Scientist: The target is a helix-turn-helix transcriptional regulator from Phocaeicola: PYTAGGKGQADVPHFPGRNHLCGLWQEIKEKIDLLFDNYTKRLYHQIPSLTDGDIQICCLIKLRFSNGDIANMLAISPTSVSKRKLRLKERIVQEIGSLGENQSLDLWLMEY

The starting nanobody, numbered sequentially, is: EVQLVESGGGLVQAGGSLRLSCVASGITSGLIAAAWYRQPPGNERDWVATILSEITLYADSVKGRFTVSRDNAKNTLYLQMNSLEPEDTATYYCWDYTRAIWGQGTLVTVSS

Colleague: No binder here has been made or tested; all structures and binding effects are predictions.

Scientist: In the binder's CDR2, L52 rests against target K31, while E54 forms a salt bridge with K31 near like-charged target E27. Does L52R+E54Y bring about stronger binding than the starting baseline?

Colleague: No, predicted binding weakens greatly, and no reliable pose emerges. Losing the bridge and putting a positive charge beside K31 could both hurt.

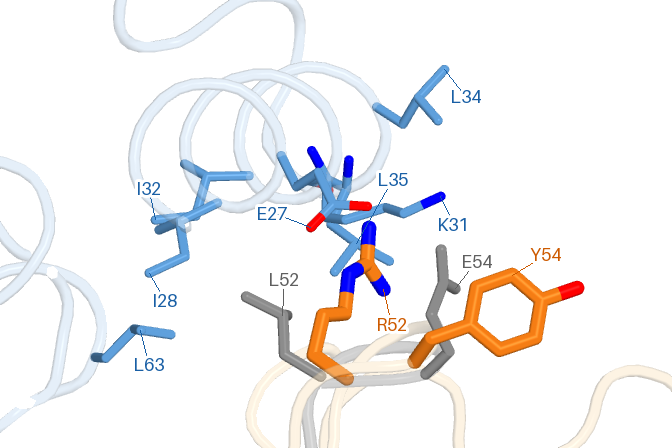
L52R+E54Y is overlaid on the baseline pose, with old side chains gray, new ones orange and target residues, including E27 and K31, blue. Throughout, dashed lines are the polar contacts of just the one model drawn; the discussion ignores those that don't recur across predictions.

Scientist: In the same loop, T50 grazes target F65, E54 pairs with K31, and I55 leans on E27 and I28. Does T50M+E54W+I55W make a better or a worse binder?

Colleague: A far worse one, the predictions say, with no dependable placement. Adjacent tryptophans may be too bulky against this helix.

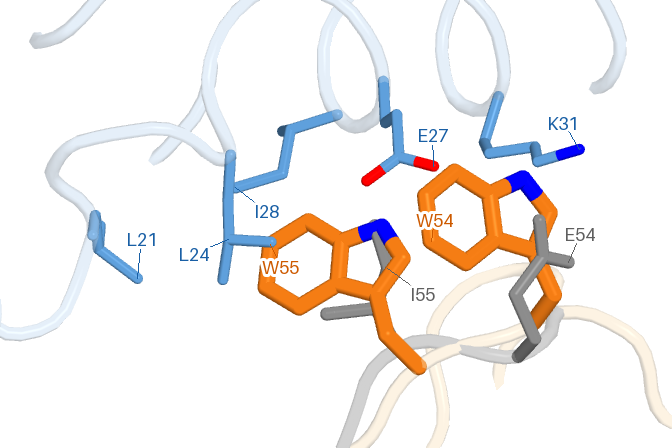
E54W+I55W is overlaid on the baseline pose beside target E27, I28 and K31.

Scientist: Is T50Y+L52V, changing the residues beside target F65 and K31, worse at binding than the baseline?

Colleague: Yes, it is predicted to be much worse, and its position is uncertain. Tyrosine might crowd the site, or valine might fall short of leucine's reach.

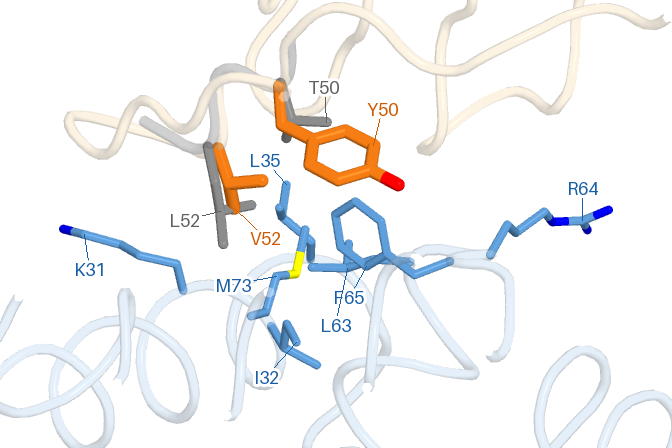
T50Y+L52V is overlaid on the baseline pose near target K31, L63 and F65.

Scientist: Y97, in CDR3, touches target L63 and hydrogen-bonds to its backbone. With L52 on K31 also changing, does L52F+Y97W strengthen binding?

Colleague: No, predicted binding stays about the same, so the baseline stands. The mutant docks differently, with F52 among target L21, I28, L60, L63, F65 and M73, and W97 against H20, L21 and M73. That says little about whether these rings fit the original pose.

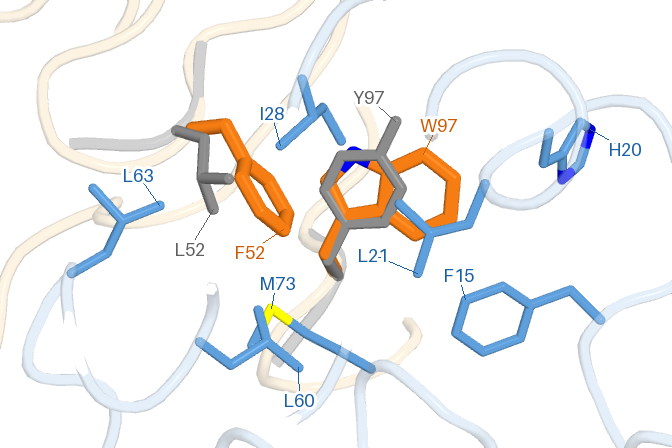
L52F+Y97W appears near target L21, L63 and M73, with the old binder overlaid on the new pose.

Scientist: I55 contacts target E27 and I28, and CDR3's T98 brushes L35 and F36. Would I55R+T98N be a stronger or a weaker candidate?

Colleague: Much weaker, it seems from the predictions, which settle on no pose. Arginine could in principle pair with E27, but nonpolar contact with I28 may matter more.

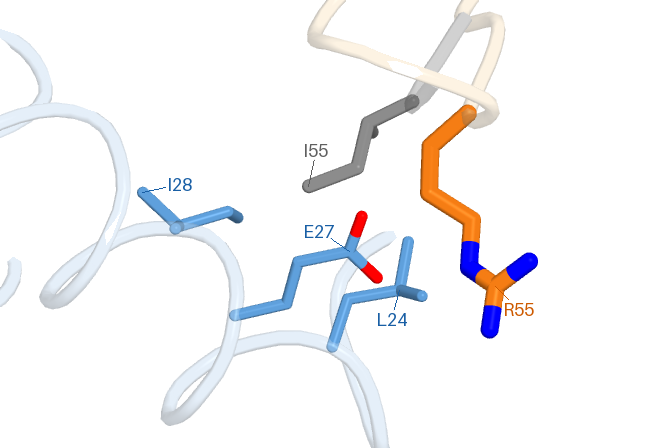
I55R is shown beside target L24, E27 and I28.

Scientist: Consider Y97M+A100K in CDR3. Y97 binds target L63, while A100 has no lasting contact. Does this raise, lower or preserve binding?

Colleague: It raises predicted binding greatly and becomes the baseline. M97 stays against L63 without the hydrogen bond, and K100 lies near like-charged target K62. Flexible methionine may fit better than a ring, but these contacts don't explain so large a gain.

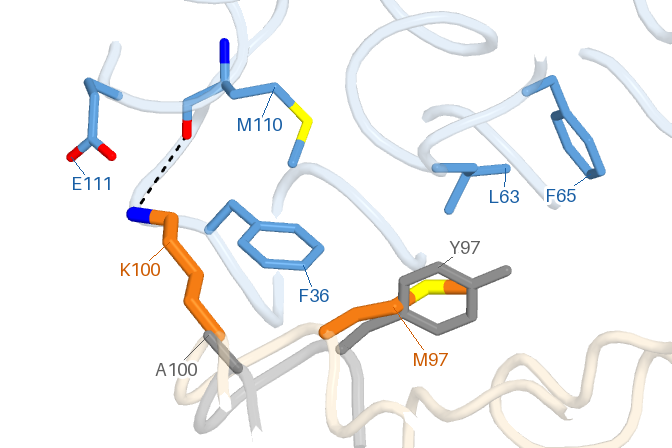
Y97M+A100K is shown with target F36, L63, M110 and E111.

Scientist: In CDR2, S53 touches target K31, and I55 touches E27 and I28. Does S53D+I55L give stronger binding?

Colleague: Yes, stronger binding is predicted, and both changes carry forward. D53 forms a salt bridge with K31 as binder E54 loses its own, and L55 adds contact with K31. Binder L52 trades I28 for L35, A33 reaches F36, and K100 reaches E111. An acid probably suits the neighboring lysine, though either change could be responsible.

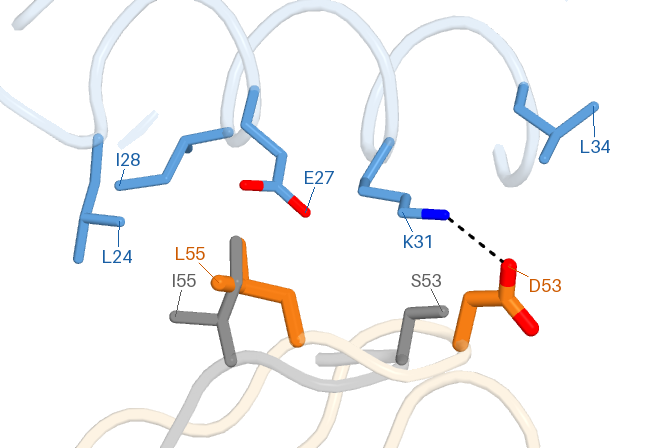
S53D+I55L is shown against target E27, I28 and K31.

Scientist: The binder's I32, in CDR1, sits on target L35, and L52 now contacts K31, L35 and L63. Is the I32Q+L52F mutant better or worse?

Colleague: Far worse in the predictions, with no trustworthy pose. Glutamine is a polar partner for a leucine, and phenylalanine may not fit where L52 sits.

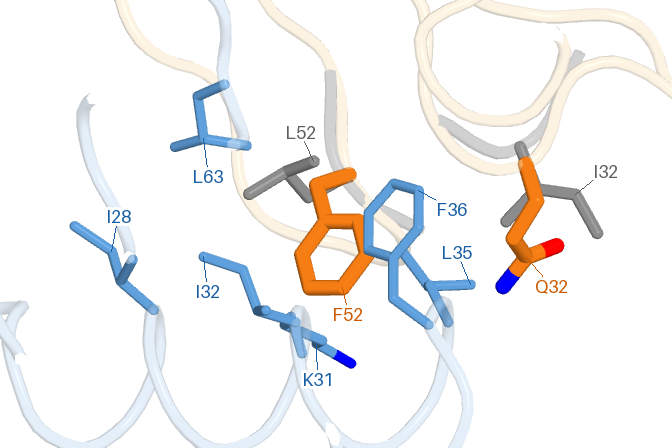
I32Q+L52F is overlaid on the baseline pose near target K31, L35 and L63.

Scientist: Is L52T+K100N worse than the baseline? It replaces that same leucine and the lysine touching target E111.

Colleague: Yes, predicted binding is much worse. The binder adopts another pose, with T52 on target F65 and N100 on N72. Shorter, polar threonine may fail to anchor CDR2.

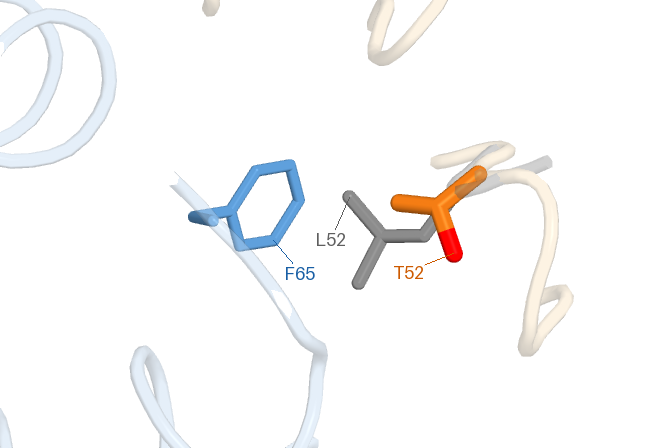
L52T appears beside target F65, with the old binder overlaid on the new pose.

Scientist: Binder I32 contacts target L35, D53 pairs with K31, and CDR3's W95 lies against R64. Does I32Y+D53Q+W95Y strengthen binding?

Colleague: No, computed binding is about level, so the baseline stays. Y32 only skims L35, but Y95 keeps the R64 contact. Q53 hydrogen-bonds to K31 and binder E54 regains its salt bridge, which may compensate for losing the aspartate.

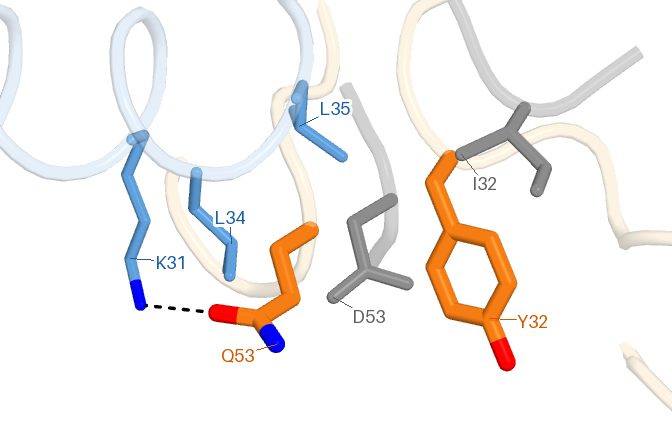
I32Y+D53Q is shown with target K31, L34 and L35.

Scientist: At those same contacts with target L35 and K31, would I32T+D53K be stronger or weaker?

Colleague: Much weaker, by prediction. The pose shifts, T32 hardly reaches L35, and K53 lies along target K31, L34 and L35. Replacing an attractive charge with a repulsive one beside K31 is a plausible cause.

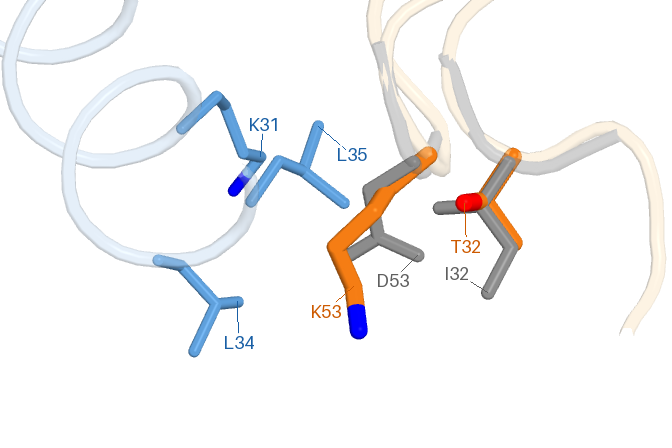
I32T+D53K is shown with target K31, L34 and L35.

Scientist: Consider I32L+L57F+M97N, one change in each CDR. The old residues touch target L35, I28 and L63, respectively. Does binding rise, fall or hold?

Colleague: It is predicted to rise, making this the baseline. L32 keeps L35, F57 spans L21 and I28, and N97 contacts F36 and L63 while hydrogen-bonding to the backbone of K62. Binder L52 exchanges L35 for target I28 and I32, and L55 leaves K31. Wider nonpolar coverage and the new hydrogen bond may both help.

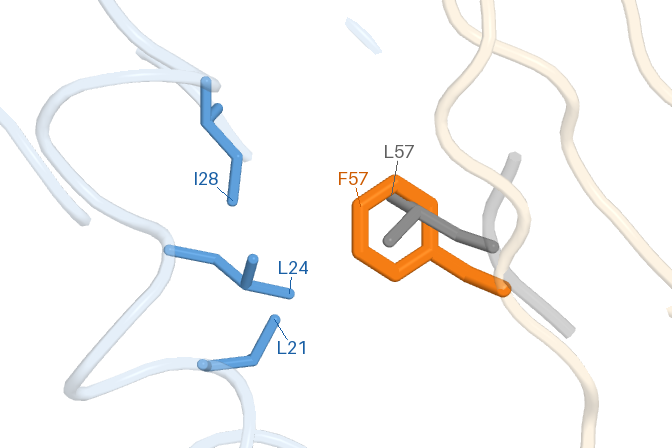
L57F is shown beside target L21, L24 and I28.

Scientist: L55 rests on target E27 and I28, and K100 now touches M110 near K62. Does L55Y+K100M bring stronger binding?

Colleague: No, predicted binding matches the baseline, which stays. In a shifted pose, Y55 meets target L24 and hydrogen-bonds to E27, while M100 contacts M110 and E111. A positive charge at 100 therefore seems dispensable, at least in this combination.

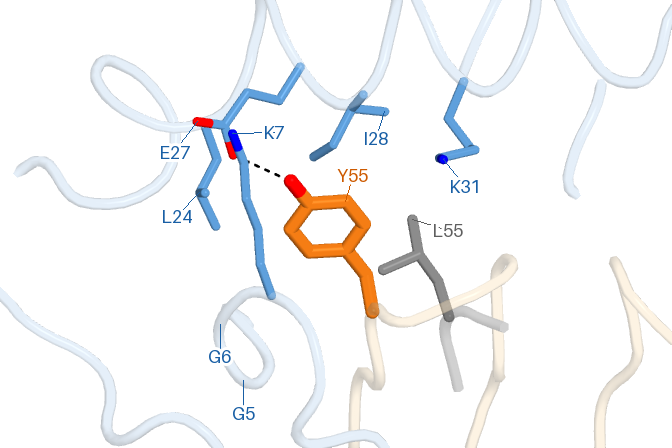
L55Y is shown with target L24, E27, I28 and K31.

Scientist: D53 pairs with target K31, N97 bonds to the K62 backbone, and K100 touches M110. Does D53S+N97Y+K100A, restoring their starting residues, make a better or a worse binder?

Colleague: A far worse one, as modelled. S53 touches K31 without a salt bridge, A100 only brushes R64, and binder W102 loses R64. Y97 contacts F36, L63 and R64 and bonds to the L63 backbone instead. The lost bridge and M110 contact may both count.

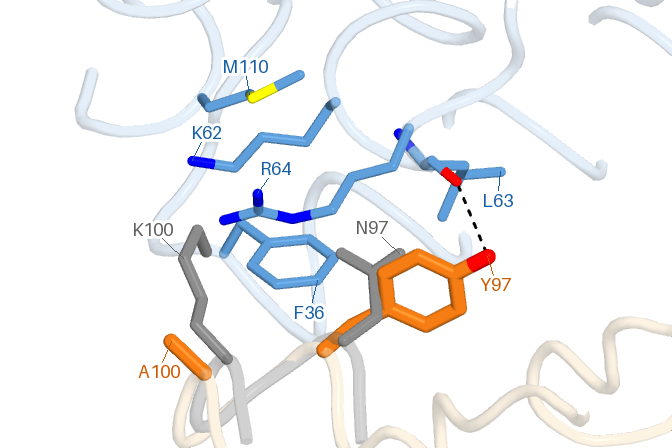
N97Y+K100A is shown near target K62, L63, R64 and M110.

Scientist: T50 is at the edge of target F65, and K100 lies on M110 near K62. Is T50N+K100R worse?

Colleague: Yes, it is predicted to be worse. R100 keeps M110 and gains a salt bridge with E111, but N50 only grazes L63 and F65, and binder L52 loses I28. Disturbed CDR2 packing may outweigh the new bridge.

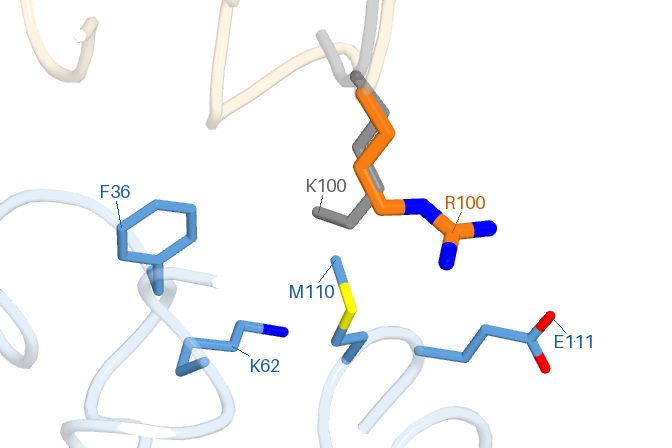
K100R is shown with target K62, M110 and E111.

Scientist: E54 again bridges to target K31 near E27, and N97 contacts F36, L63 and the K62 backbone. Does E54D+N97Y strengthen binding?

Colleague: No, predicted binding gets weaker. D54 keeps the bridge and Y97 bonds to the L63 backbone, but the pose shifts. Binder L52 trades target I28 and I32 for L35, and K100 leaves M110. The ring may be displacing the binder.

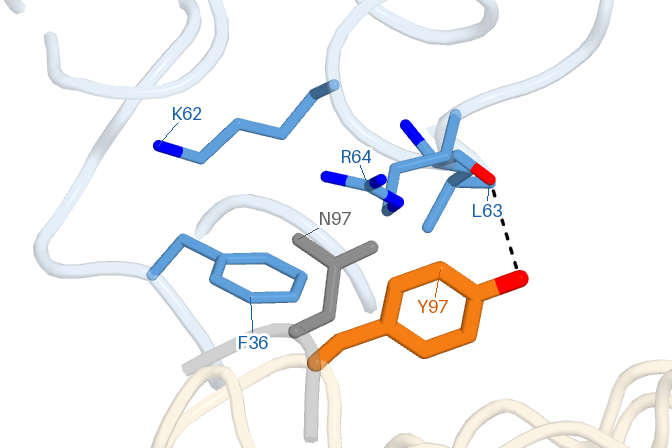
N97Y is shown among target F36, K62, L63 and R64.

Scientist: Would N97Y+K100P, changing the residues at the target's K62 backbone and M110, be a stronger or a weaker candidate?

Colleague: Weaker, the predictions suggest. Y97 bonds to the L63 backbone but misses F36, and P100 scarcely reaches R64. Binder T98 gains F36, but A33 loses it, and Y37 loses its hydrogen bond to the R64 backbone. Tyrosine and rigid proline may reshape CDR3 unfavorably.

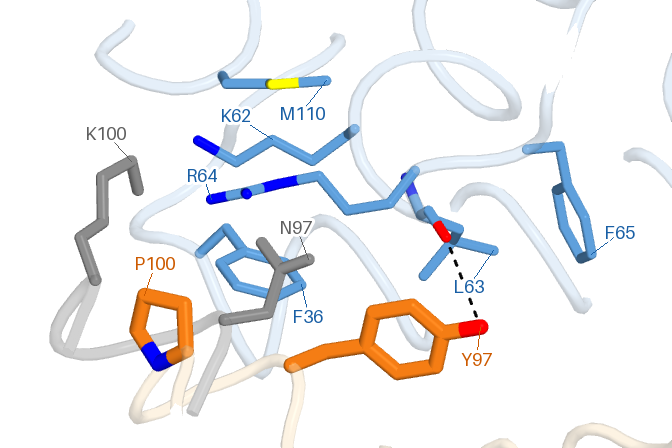
N97Y+K100P is shown near target F36, L63, R64 and M110.

Scientist: Consider N97F+K100Y, at those same K62 and M110 contacts. Does it raise, lower or preserve binding?

Colleague: It lowers predicted binding sharply. F97 contacts target F36, L63 and R64, but its ring cannot make asparagine's hydrogen bond. Y100 bonds to the M110 backbone and binder D60 to H20, while L52 loses target I32. The added bulk may unsettle the fit.

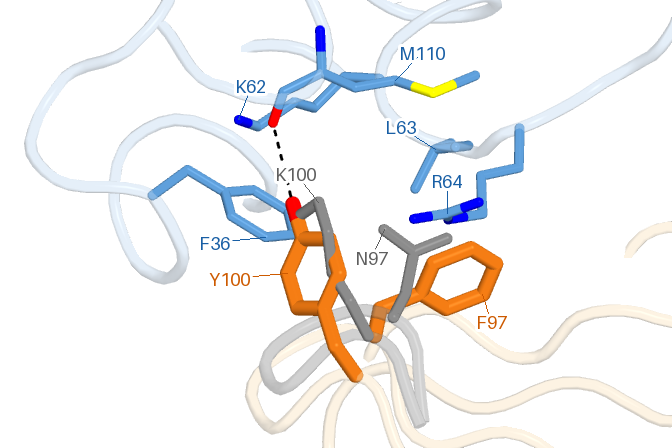
N97F+K100Y is shown near target F36, K62, L63 and M110.

Scientist: T50 skims target F65, and L52 nestles among target I28, K31, I32 and L63. Does T50A+L52F bring about stronger binding?

Colleague: No, predicted binding weakens greatly, with no convincing pose. Phenylalanine may overfill the leucine's site even with a smaller residue at 50.

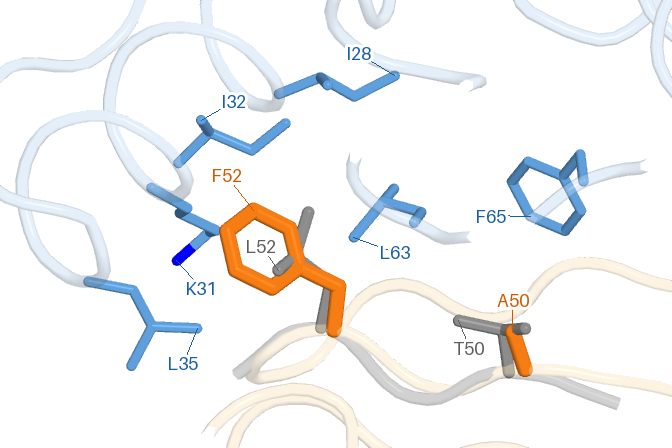
T50A+L52F is overlaid on the baseline pose near target I28, K31, L63 and F65.

Scientist: Which design is best overall?

Colleague: The one carrying I32L+S53D+I55L+L57F+Y97N+A100K, predicted to bind far better than the start through a confidently modelled interface: EVQLVESGGGLVQAGGSLRLSCVASGITSGLLAAAWYRQPPGNERDWVATILDELTFYADSVKGRFTVSRDNAKNTLYLQMNSLEPEDTATYYCWDNTRKIWGQGTLVTVSS

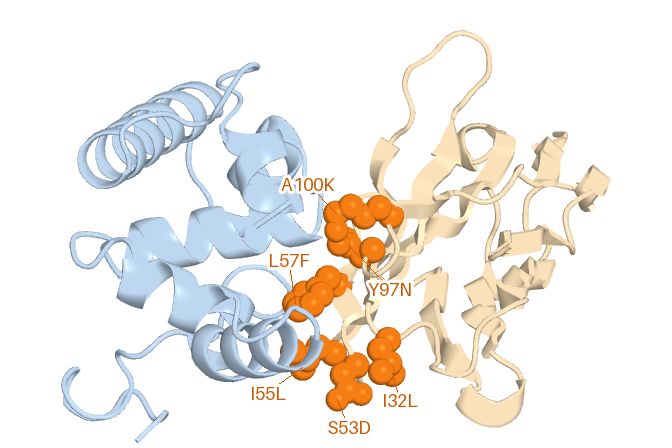
The whole final complex shows the target in pale blue, the binder in pale orange and side chains differing from the start as orange spheres.

Scientist: What does this target want from a binder?

Colleague: The predictions favor nonpolar side chains against its helices: binder L32 on L35, L55 on I28, F57 on L21 and I28, and especially L52 among target I28, K31, I32 and L63. Target K31 suits acidic partners at 53 and 54, though a mutant with glutamine at 53 holds level.

Around the target's loop residues, binder A33 meets F36, W47 covers F65, W95 and W102 lie against R64, and Y37 bonds to its backbone. The favored CDR3 has a compact hydrogen-bond donor at 97, facing the K62 backbone, and a long, flexible side chain at 100, reaching M110.

The predictions argue against replacing L52 or T50, placing positive charge at 52, 53 or 55, and putting an aromatic ring back at 97. Every mutant combines changes, so these preferences for individual positions remain inferences.